# Nanobody variants against a RelE/ParE family toxin

The target was a type II toxin-antitoxin system RelE/ParE family toxin from Gammaproteobacteria.

Target sequence: MKPVRFLETARDDVRREKHYYRRISPDLAKQFQHALEIAVKSAATQPLAMQVIENEIRRWPLNTFPHGVLYRNEDDFILVLAVFHPKQAPERWQSLPRT

Starting nanobody (VHH): EVQLVESGGGLVQAGGSLRLFCAASGFSVGYFRMAWLRQAPGKRREWVADISSEGITEYADSVKDRFTISRDNAKNTVSLQMNSLKPEDTAIYFCARVFRIVDFGFRVQEQTIDYWGQGTQVTVSS

Predicted starting complex, target first:
């Protein structure tokens, strides 16, 4: 399993979505957190399993939630770029760093 | 194409105030950490202030309580209000887009700048 690193803004995505679900119910927030952890771990275990969608960015979908983990397979780690809901504007992820 | 254009610089007396603006195009400033840096003649570039995507601000000790960074998402601009200016504040001021990489515990591991503008000159006379 490769080490996992996050853009700060991907951490902010997680906080925002957890806060949203917590306002509905604490159980939904826990379910979201669990689904996210599984998706991130899967991407770190099999970083090349998902197709590149753009600019070396790959998407790992969450179970039971519509979100995806946007990530790159870097030399020494996977870099989580965003936790993206499909109804967000595409400009949100299209200007992510190319590193 | 990502661009950052600084404006609002000029000559000002010590103790005076000045407001800098950074107009961004090609991306939405509200999704990124944005920063002001400065470079005085013969000196290395110095971080001044930054604002996170969630609006949390940080300042260098030398400017804390005198400078205020703010963001206008509707106009896609970042501003720096500079009060109680000192001759030591004389520099070229740059607006920058900043990325922080955090570890598993969300501690900052790396910070990089991928875009910055040409800068705007601020000169504070005594």
């Amino acid at each position: 399993m490769k080490p996992v690193r996050f853009l700060e803004t991907a951490r902010d995505d997680v906080r925002r979505e957890k806060h949203y679900y917590r306002r509905i119910s604490p159980d939904l927030a826990k379910q979201f957190q669990h689904a996210l952890e599984i998706a991130v771990k899967s991407a770190a275990t099999q970083p090349l399993a998902m197709q590149v969608i753009e600019n070396e960015i790959r998407r790992w979908p969450l179970n039971t939630f519509p979100h995806g983990v946007l990530y790159r397979n870097e030399d020494d780690f996977i870099l989580v770029l965003a936790v993206f809901h499909p109804k967000q504007a595409p400009e949100r992820w299209q200007s992510l760093p190319r590193t | 194409e990502v661009q950052l254009v600084e404006s609002g610089g000029g000559l000002v007396q010590a103790g005076g105030s000045l407001r800098l603006f950074c107009a961004a195009s090609g991306f939405s400033v509200g999704y990124f950490r944005m920063a002001w840096l400065r470079q005085a003649p013969g000196k290395r570039r110095e971080w001044v202030a930054d604002i996170s995507s969630e609006g949390i601000t940080e300042y260098a000790d030398s400017v804390k309580d005198r400078f205020t960074i703010s963001r206008d998402n509707a106009k896609n601009t970042v501003s720096l209000q500079m009060n109680s200016l000192k001759p030591e504040d004389t520099a070229i001021y740059f607006c920058a887009r900043v990325f922080r990489i955090v570890d598993f515990g969300f501690r900052v591991q790396e910070q990089t700048i991928d875009y910055w503008g040409q800068g705007t000159q601020v000169t504070v006379s005594s």

Nothing was measured in the laboratory: all structures and effects on binding are a model's predictions.

## CDR3 and the target strand around Arg5

Round 1 made the swap Ile101→Leu in the binder's CDR3 (residues are numbered sequentially along each chain). Ile101 rested against the target's Arg5 and Leu79, both in strands. The swap was computed to be unfavorable, and the starting design remained the reference, the best design so far. The leucine variant could not be placed reliably on the target. Since leucine is as large and hydrophobic as isoleucine, the position of the side-chain branch may matter here.

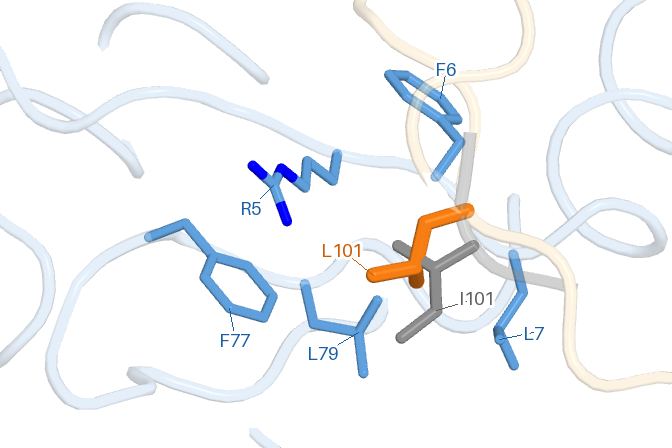
Ile101→Leu, with the old side chain in gray, the new one in orange, and target residues including Arg5 and Leu79 in blue. In every panel, a dashed line is a polar contact in that particular model; only those that persist from model to model count as bonds in the text.

Round 2 tried Ile101→Trp, putting a large aromatic ring where isoleucine met the target's Arg5 and Leu79. This was predicted to weaken binding and was dropped. No dependable binding geometry emerged, so it is only an inference that the indole was too bulky for the site.

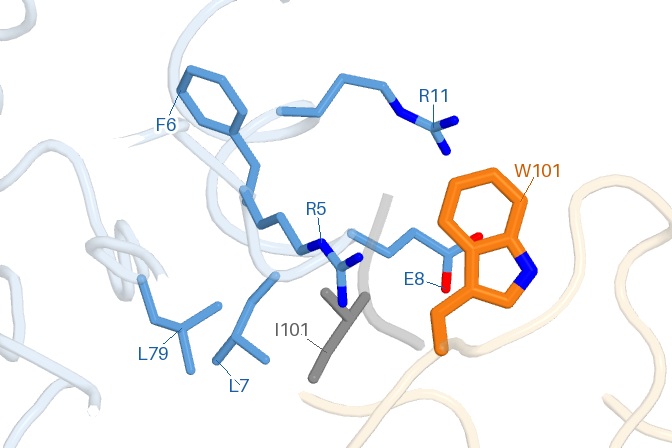
Ile101→Trp, with the variant laid onto the earlier design's pose near target Arg5, Phe6, Leu7 and Leu79.

In round 3, Ile101→Arg replaced the same contact with a long, positively charged side chain. The modelled interface deteriorated, and Ile101 stayed. The binder's placement was again uncertain. Repulsion from target Arg5 is plausible, but the simplest reading of all three substitutions is that the site prefers isoleucine's compact, β-branched shape.

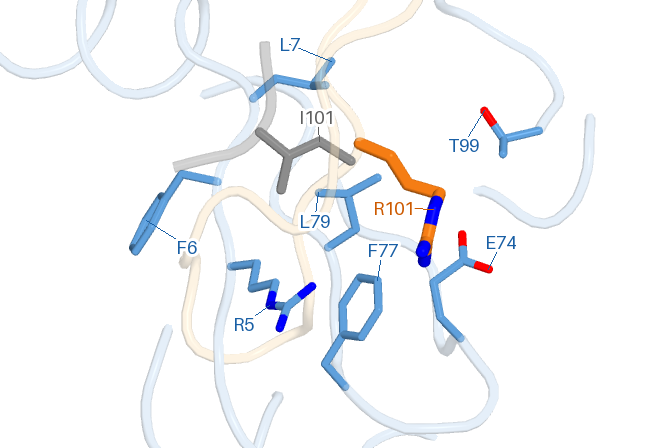
Ile101→Arg, with the variant superposed on the earlier design's pose near target Arg5, Glu74, Phe77 and Leu79.

Round 4 introduced Gln109→Leu in CDR3, where glutamine only grazed the target's Arg5. The swap was predicted to strengthen binding and became part of the reference. Leu109 settled against Arg5. Arginine has a hydrocarbon stem beneath its charged tip, and leucine probably offered that stem a better nonpolar partner than glutamine had.

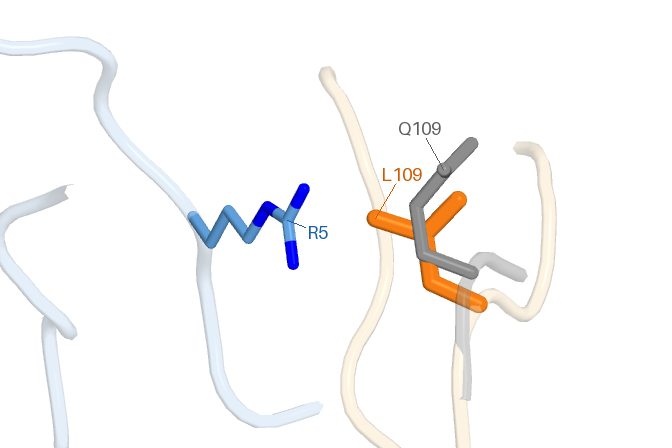
Gln109→Leu beside target Arg5.

## CDR3 and CDR2 along the target's helices and C-terminal stretch

Round 5 removed a negative charge from CDR3 with Asp114→Asn. The aspartate had been in marginal contact with the target's Ser95 and Pro97. Predicted binding was essentially unchanged, so Asp114 was retained. Asparagine made no persistent contact with the target, suggesting that this position lay too far out for its charge to matter much.

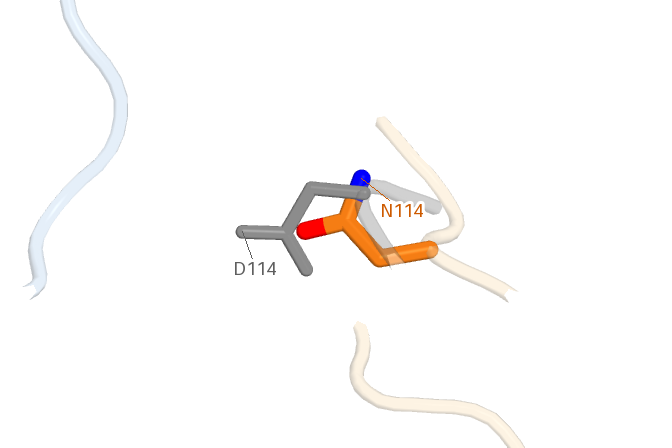
Asp114→Asn, with the old binder laid onto the new pose and no target residue near enough to draw.

Round 6 enlarged a CDR3 aromatic with Phe104→Trp. The phenylalanine had only brushed the target's Phe6. The modelled interface improved, and the swap was carried forward. Trp104 lay against target Phe6 and the helix residues Glu37 and Val40, and its backbone hydrogen-bonded to target Arg11. Elsewhere, binder Arg97 lost its hydrogen bond to target Ser95. The larger ring apparently spanned strand and helix, covering enough surface to outweigh that loss.

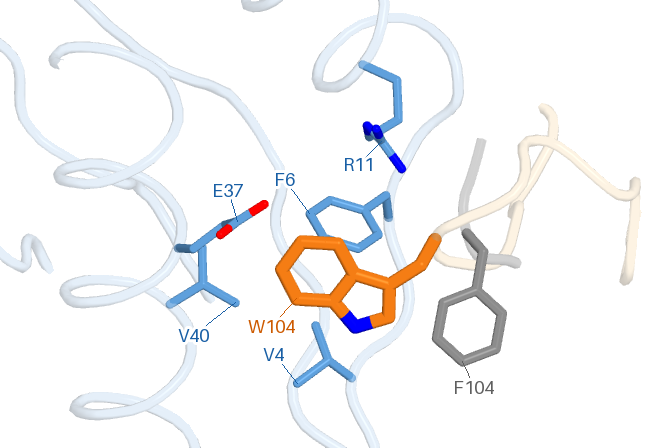
Phe104→Trp among target Val4, Phe6, Arg11, Glu37 and Val40.

In round 7, Phe106→Asp exchanged a CDR3 ring that leaned on target Arg11 for a small acid. The change was computed to be favorable and joined the reference. Asp106 formed salt bridges with the target's Arg11 and Arg15, which sit a turn apart on one helix. A carboxylate suits such a basic patch, but this swap alone could not separate the value of adding a charge from that of removing a bulky hydrophobic ring.

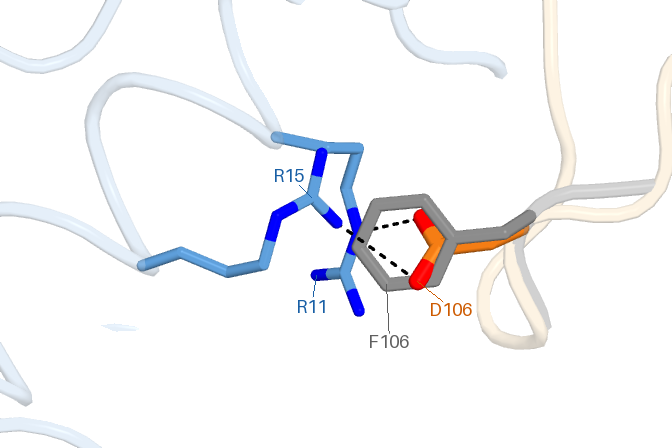
Phe106→Asp next to target Arg11 and Arg15.

Round 8 moved to CDR2 with Glu54→Ser. In the reference, Glu54 pressed against the like-charged target Asp12 while forming a salt bridge with target Arg15. The swap was computed to be neutral and was not adopted. Serine made only glancing contact with Asp12. A repulsion and an attraction disappeared together, and they may have roughly cancelled.

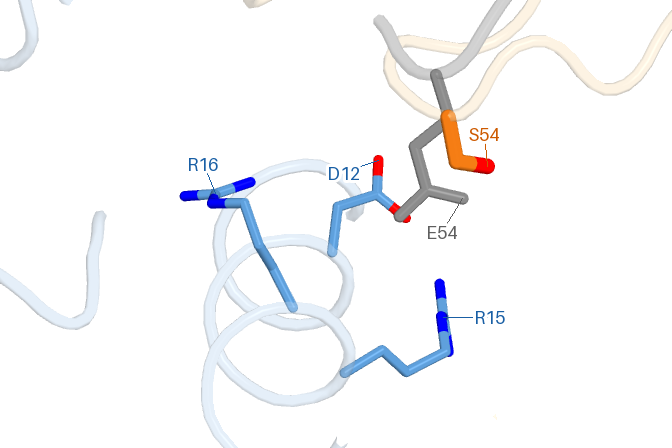
Glu54→Ser near target Asp12, Arg15 and Arg16.

Round 9, Asp106→Gly, deleted the CDR3 side chain that paired with the target's Arg11 and Arg15. The modelled interface held about level, and the reference kept Asp106. Glycine scarcely reached Arg11, the salt bridges were gone, and binder Trp104 lost its backbone hydrogen bond to Arg11. The contacts do not explain why this cost so little. It suggests that the gain in round 7 owed more to removing phenylalanine than to pairing charges.

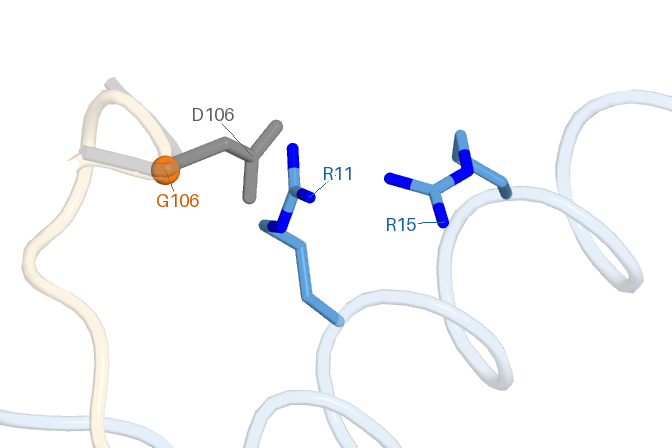
Asp106→Gly with target Arg11 and Arg15.

Round 10 tested Asp103→Val, at a CDR3 position that had only faint contact with target Phe6 and Arg11. It was predicted to weaken binding, and Asp103 stayed. Valine kept just the faint contact with Phe6, too small a difference to account for the result. Aspartate often stabilizes turns, whereas valine favors an extended backbone, so the swap may have disturbed the loop between binder Val102 and Trp104.

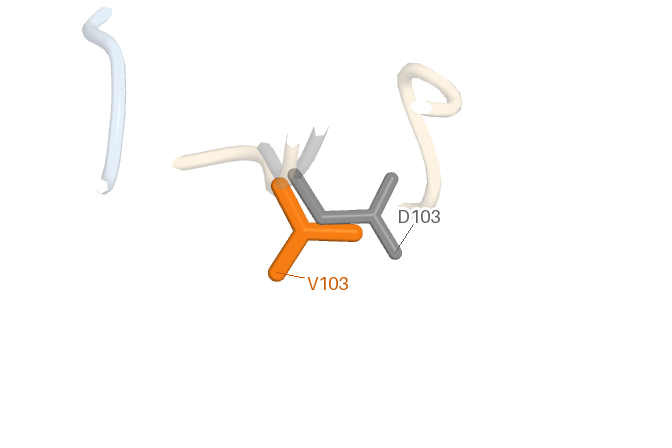
Asp103→Val, with no target residue close enough to be shown.

## CDR1 and the polar contacts around target Asp12 and Ser95

Round 11 made the CDR1 swap Tyr31→Ile. The tyrosine had rested on Arg92, in a helix near the target's C-terminus. The computed effect was negligible, and tyrosine was kept. Isoleucine only skimmed target Thr9 and Arg92, which implies that the ring's contact with Arg92 contributed little in this reference.

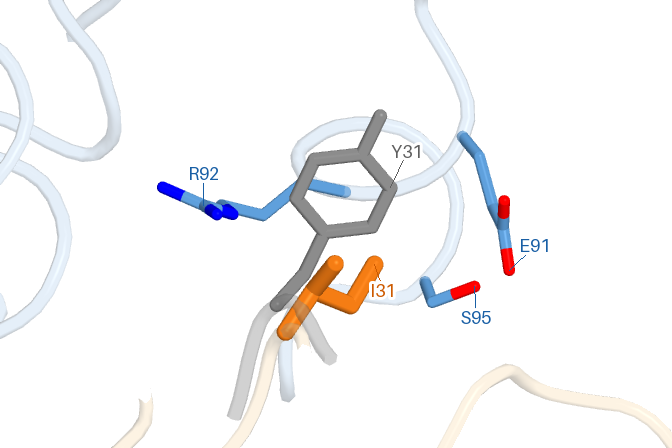
Tyr31→Ile beside target Glu91, Arg92 and Ser95.

Round 12 returned to CDR2 with Glu54→Asn, placing a neutral amide where the acid had touched target Asp12 and paired with Arg15. The modelled interface neither improved nor deteriorated, leaving Glu54 in place. Asn54 hydrogen-bonded to Asp12 but gave up the salt bridge. As with serine, relief from the like charge seems to have been offset by the lost attraction.

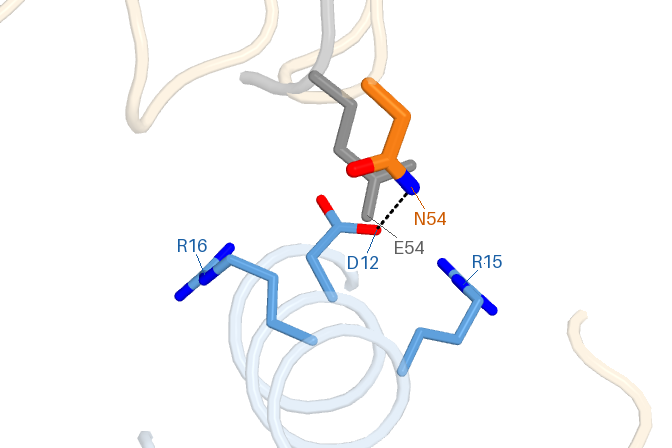
Glu54→Asn with target Asp12, Arg15 and Arg16.

In round 13, Tyr31→Phe took the hydroxyl off the CDR1 ring that lay against target Arg92. Binding was predicted to stay about the same, and the reference did not change. Phenylalanine preserved the contact with Arg92. Together with the isoleucine result, this pointed to a tolerant position that needed neither the hydroxyl nor the ring.

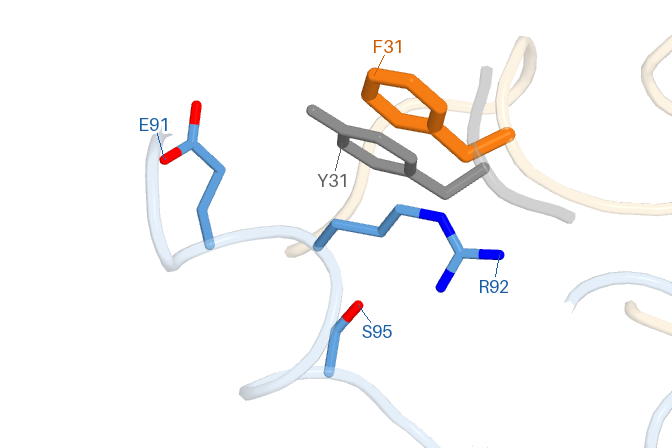
Tyr31→Phe near target Glu91, Arg92 and Ser95.

Round 14 changed the neighboring CDR1 residue with Phe32→Asn. Phenylalanine had made only light contact with the target's Thr9, Ser95 and Leu96. The swap was predicted to strengthen binding, and this variant became the reference. Asn32 hydrogen-bonded to the backbone of target Ser95. In addition, binder Ser28 and Tyr31 came to rest on target Glu91, and binder Phe99 on target Leu96. The smaller polar side chain probably let the binder sit closer to the target's C-terminal stretch.

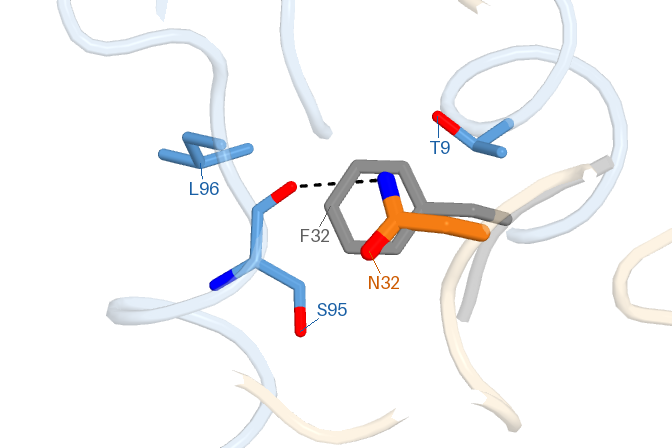
Phe32→Asn among target Thr9, Ser95 and Leu96.

Round 15, Asp106→Asn, neutralized the CDR3 residue that formed salt bridges with target Arg11 and Arg15. The swap was computed to make no real difference, so Asp106 remained. Asn106 lay against Arg11 and hydrogen-bonded to it, and the backbone of binder Asp103 gained a hydrogen bond to the same arginine. With aspartate, glycine and asparagine all comparable, the position appeared to want a small residue without hydrophobic bulk, whether charged or not.

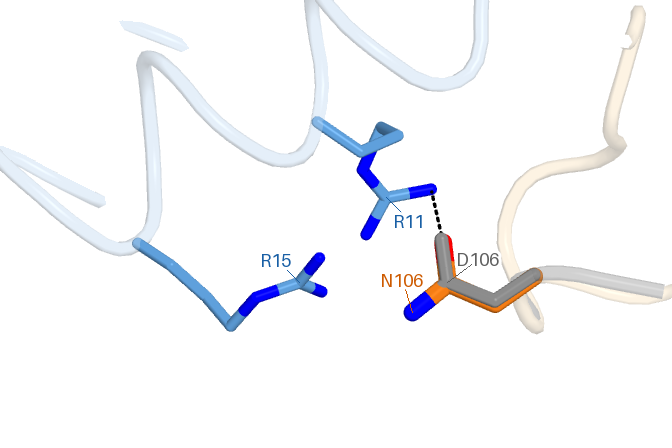
Asp106→Asn beside target Arg11 and Arg15.

## The surroundings of target Glu8

Round 16 applied Arg33→Ser to the CDR1 residue that formed a salt bridge with the target's Glu8. The modelled interface deteriorated sharply, and the swap was rejected. Serine still hydrogen-bonded to Glu8, but a short, neutral side chain was apparently a poor substitute for arginine's reach and positive charge.

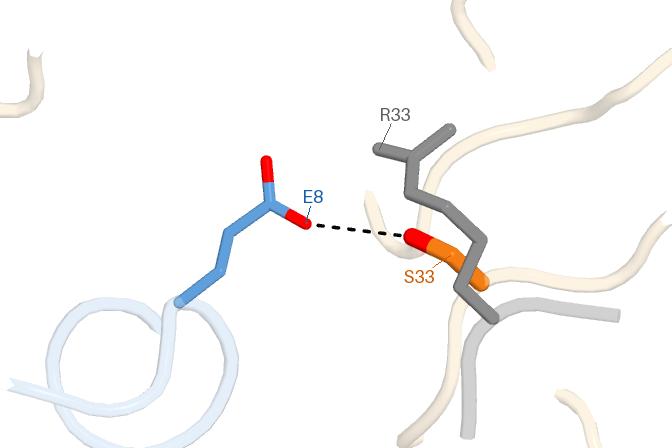
Arg33→Ser facing target Glu8.

Round 17 replaced the same salt-bridging arginine with an amide, Arg33→Asn. This was computed to be strongly unfavorable, and Arg33 was retained. Asparagine hydrogen-bonded to target Glu8, while binder Asn32 lost its bond to the target's Ser95 backbone and binder Phe99 came away from target Leu96. Both neutral replacements kept a hydrogen bond and still fared badly, so the charge pair itself was probably what mattered.

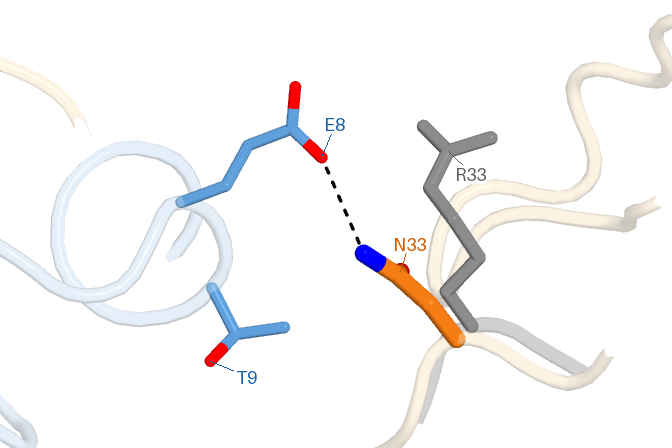
Arg33→Asn with target Glu8 and Thr9.

Round 18 tried Val102→Tyr in CDR3. Valine shared a backbone-to-backbone hydrogen bond with target Phe6 and nestled against Phe6, Glu8 and Arg11. The swap was predicted to weaken binding and was not kept. Tyrosine preserved the backbone bond, still touched Glu8 and Arg11, and added a hydrogen bond to Glu8, but no longer packed against Phe6. Binder Phe99 gained contact with target Ser95, whereas binder Ser28 parted from target Glu91 and binder Glu54 from target Asp12 and Arg15. Such scattered changes suggest that the large ring shifted how the whole binder sat.

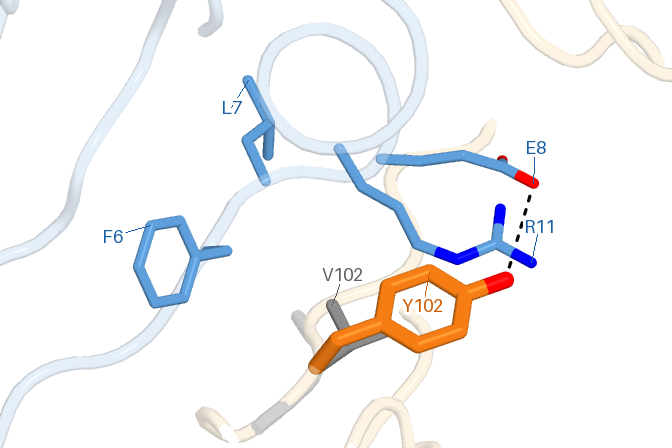
Val102→Tyr among target Phe6, Leu7, Glu8 and Arg11.

## The interface as a whole

The best design overall was the reference established in round 14, carrying Phe32→Asn, Phe104→Trp, Phe106→Asp and Gln109→Leu. It was computed to be far more favorable than the starting design, and its interface was predicted with confidence.

Final sequence: EVQLVESGGGLVQAGGSLRLFCAASGFSVGYNRMAWLRQAPGKRREWVADISSEGITEYADSVKDRFTISRDNAKNTVSLQMNSLKPEDTAIYFCARVFRIVDWGDRVLEQTIDYWGQGTQVTVSS

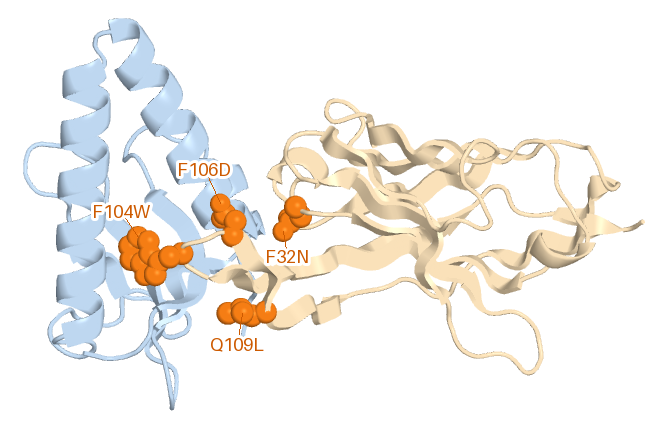
The whole final complex, with the target in pale blue, the binder in pale orange and the side chains that differ from the start as orange spheres.

The predictions favored a binder whose CDR3 ran along the target from Arg5 to Glu8, with backbone hydrogen bonds from binder Arg100 to target Glu8 and from binder Val102 to target Phe6. Compact, β-branched side chains did best at binder positions 101 and 102. Around them, the model preferred leucine at 109 against target Arg5, and tryptophan at 104 across target Phe6, Glu37 and Val40. Binder Phe99 covered target Leu7, Leu96 and Pro97, although it was never varied.

In CDR1, the predictions depended most on arginine at 33 as the partner of target Glu8, and they favored a small polar asparagine at 32 to meet the target's Ser95 backbone. Other salt bridges counted for less: binder position 106 did about equally well with aspartate, asparagine or glycine, and position 54 with glutamate, serine or asparagine. Positions 31 and 114 also tolerated the swaps tried.

The changes to avoid in the binder, by these predictions, were above all short neutral residues at 33, followed by leucine, tryptophan or arginine at 101, tyrosine at 102, valine in place of Asp103, and phenylalanine at 32 or 106.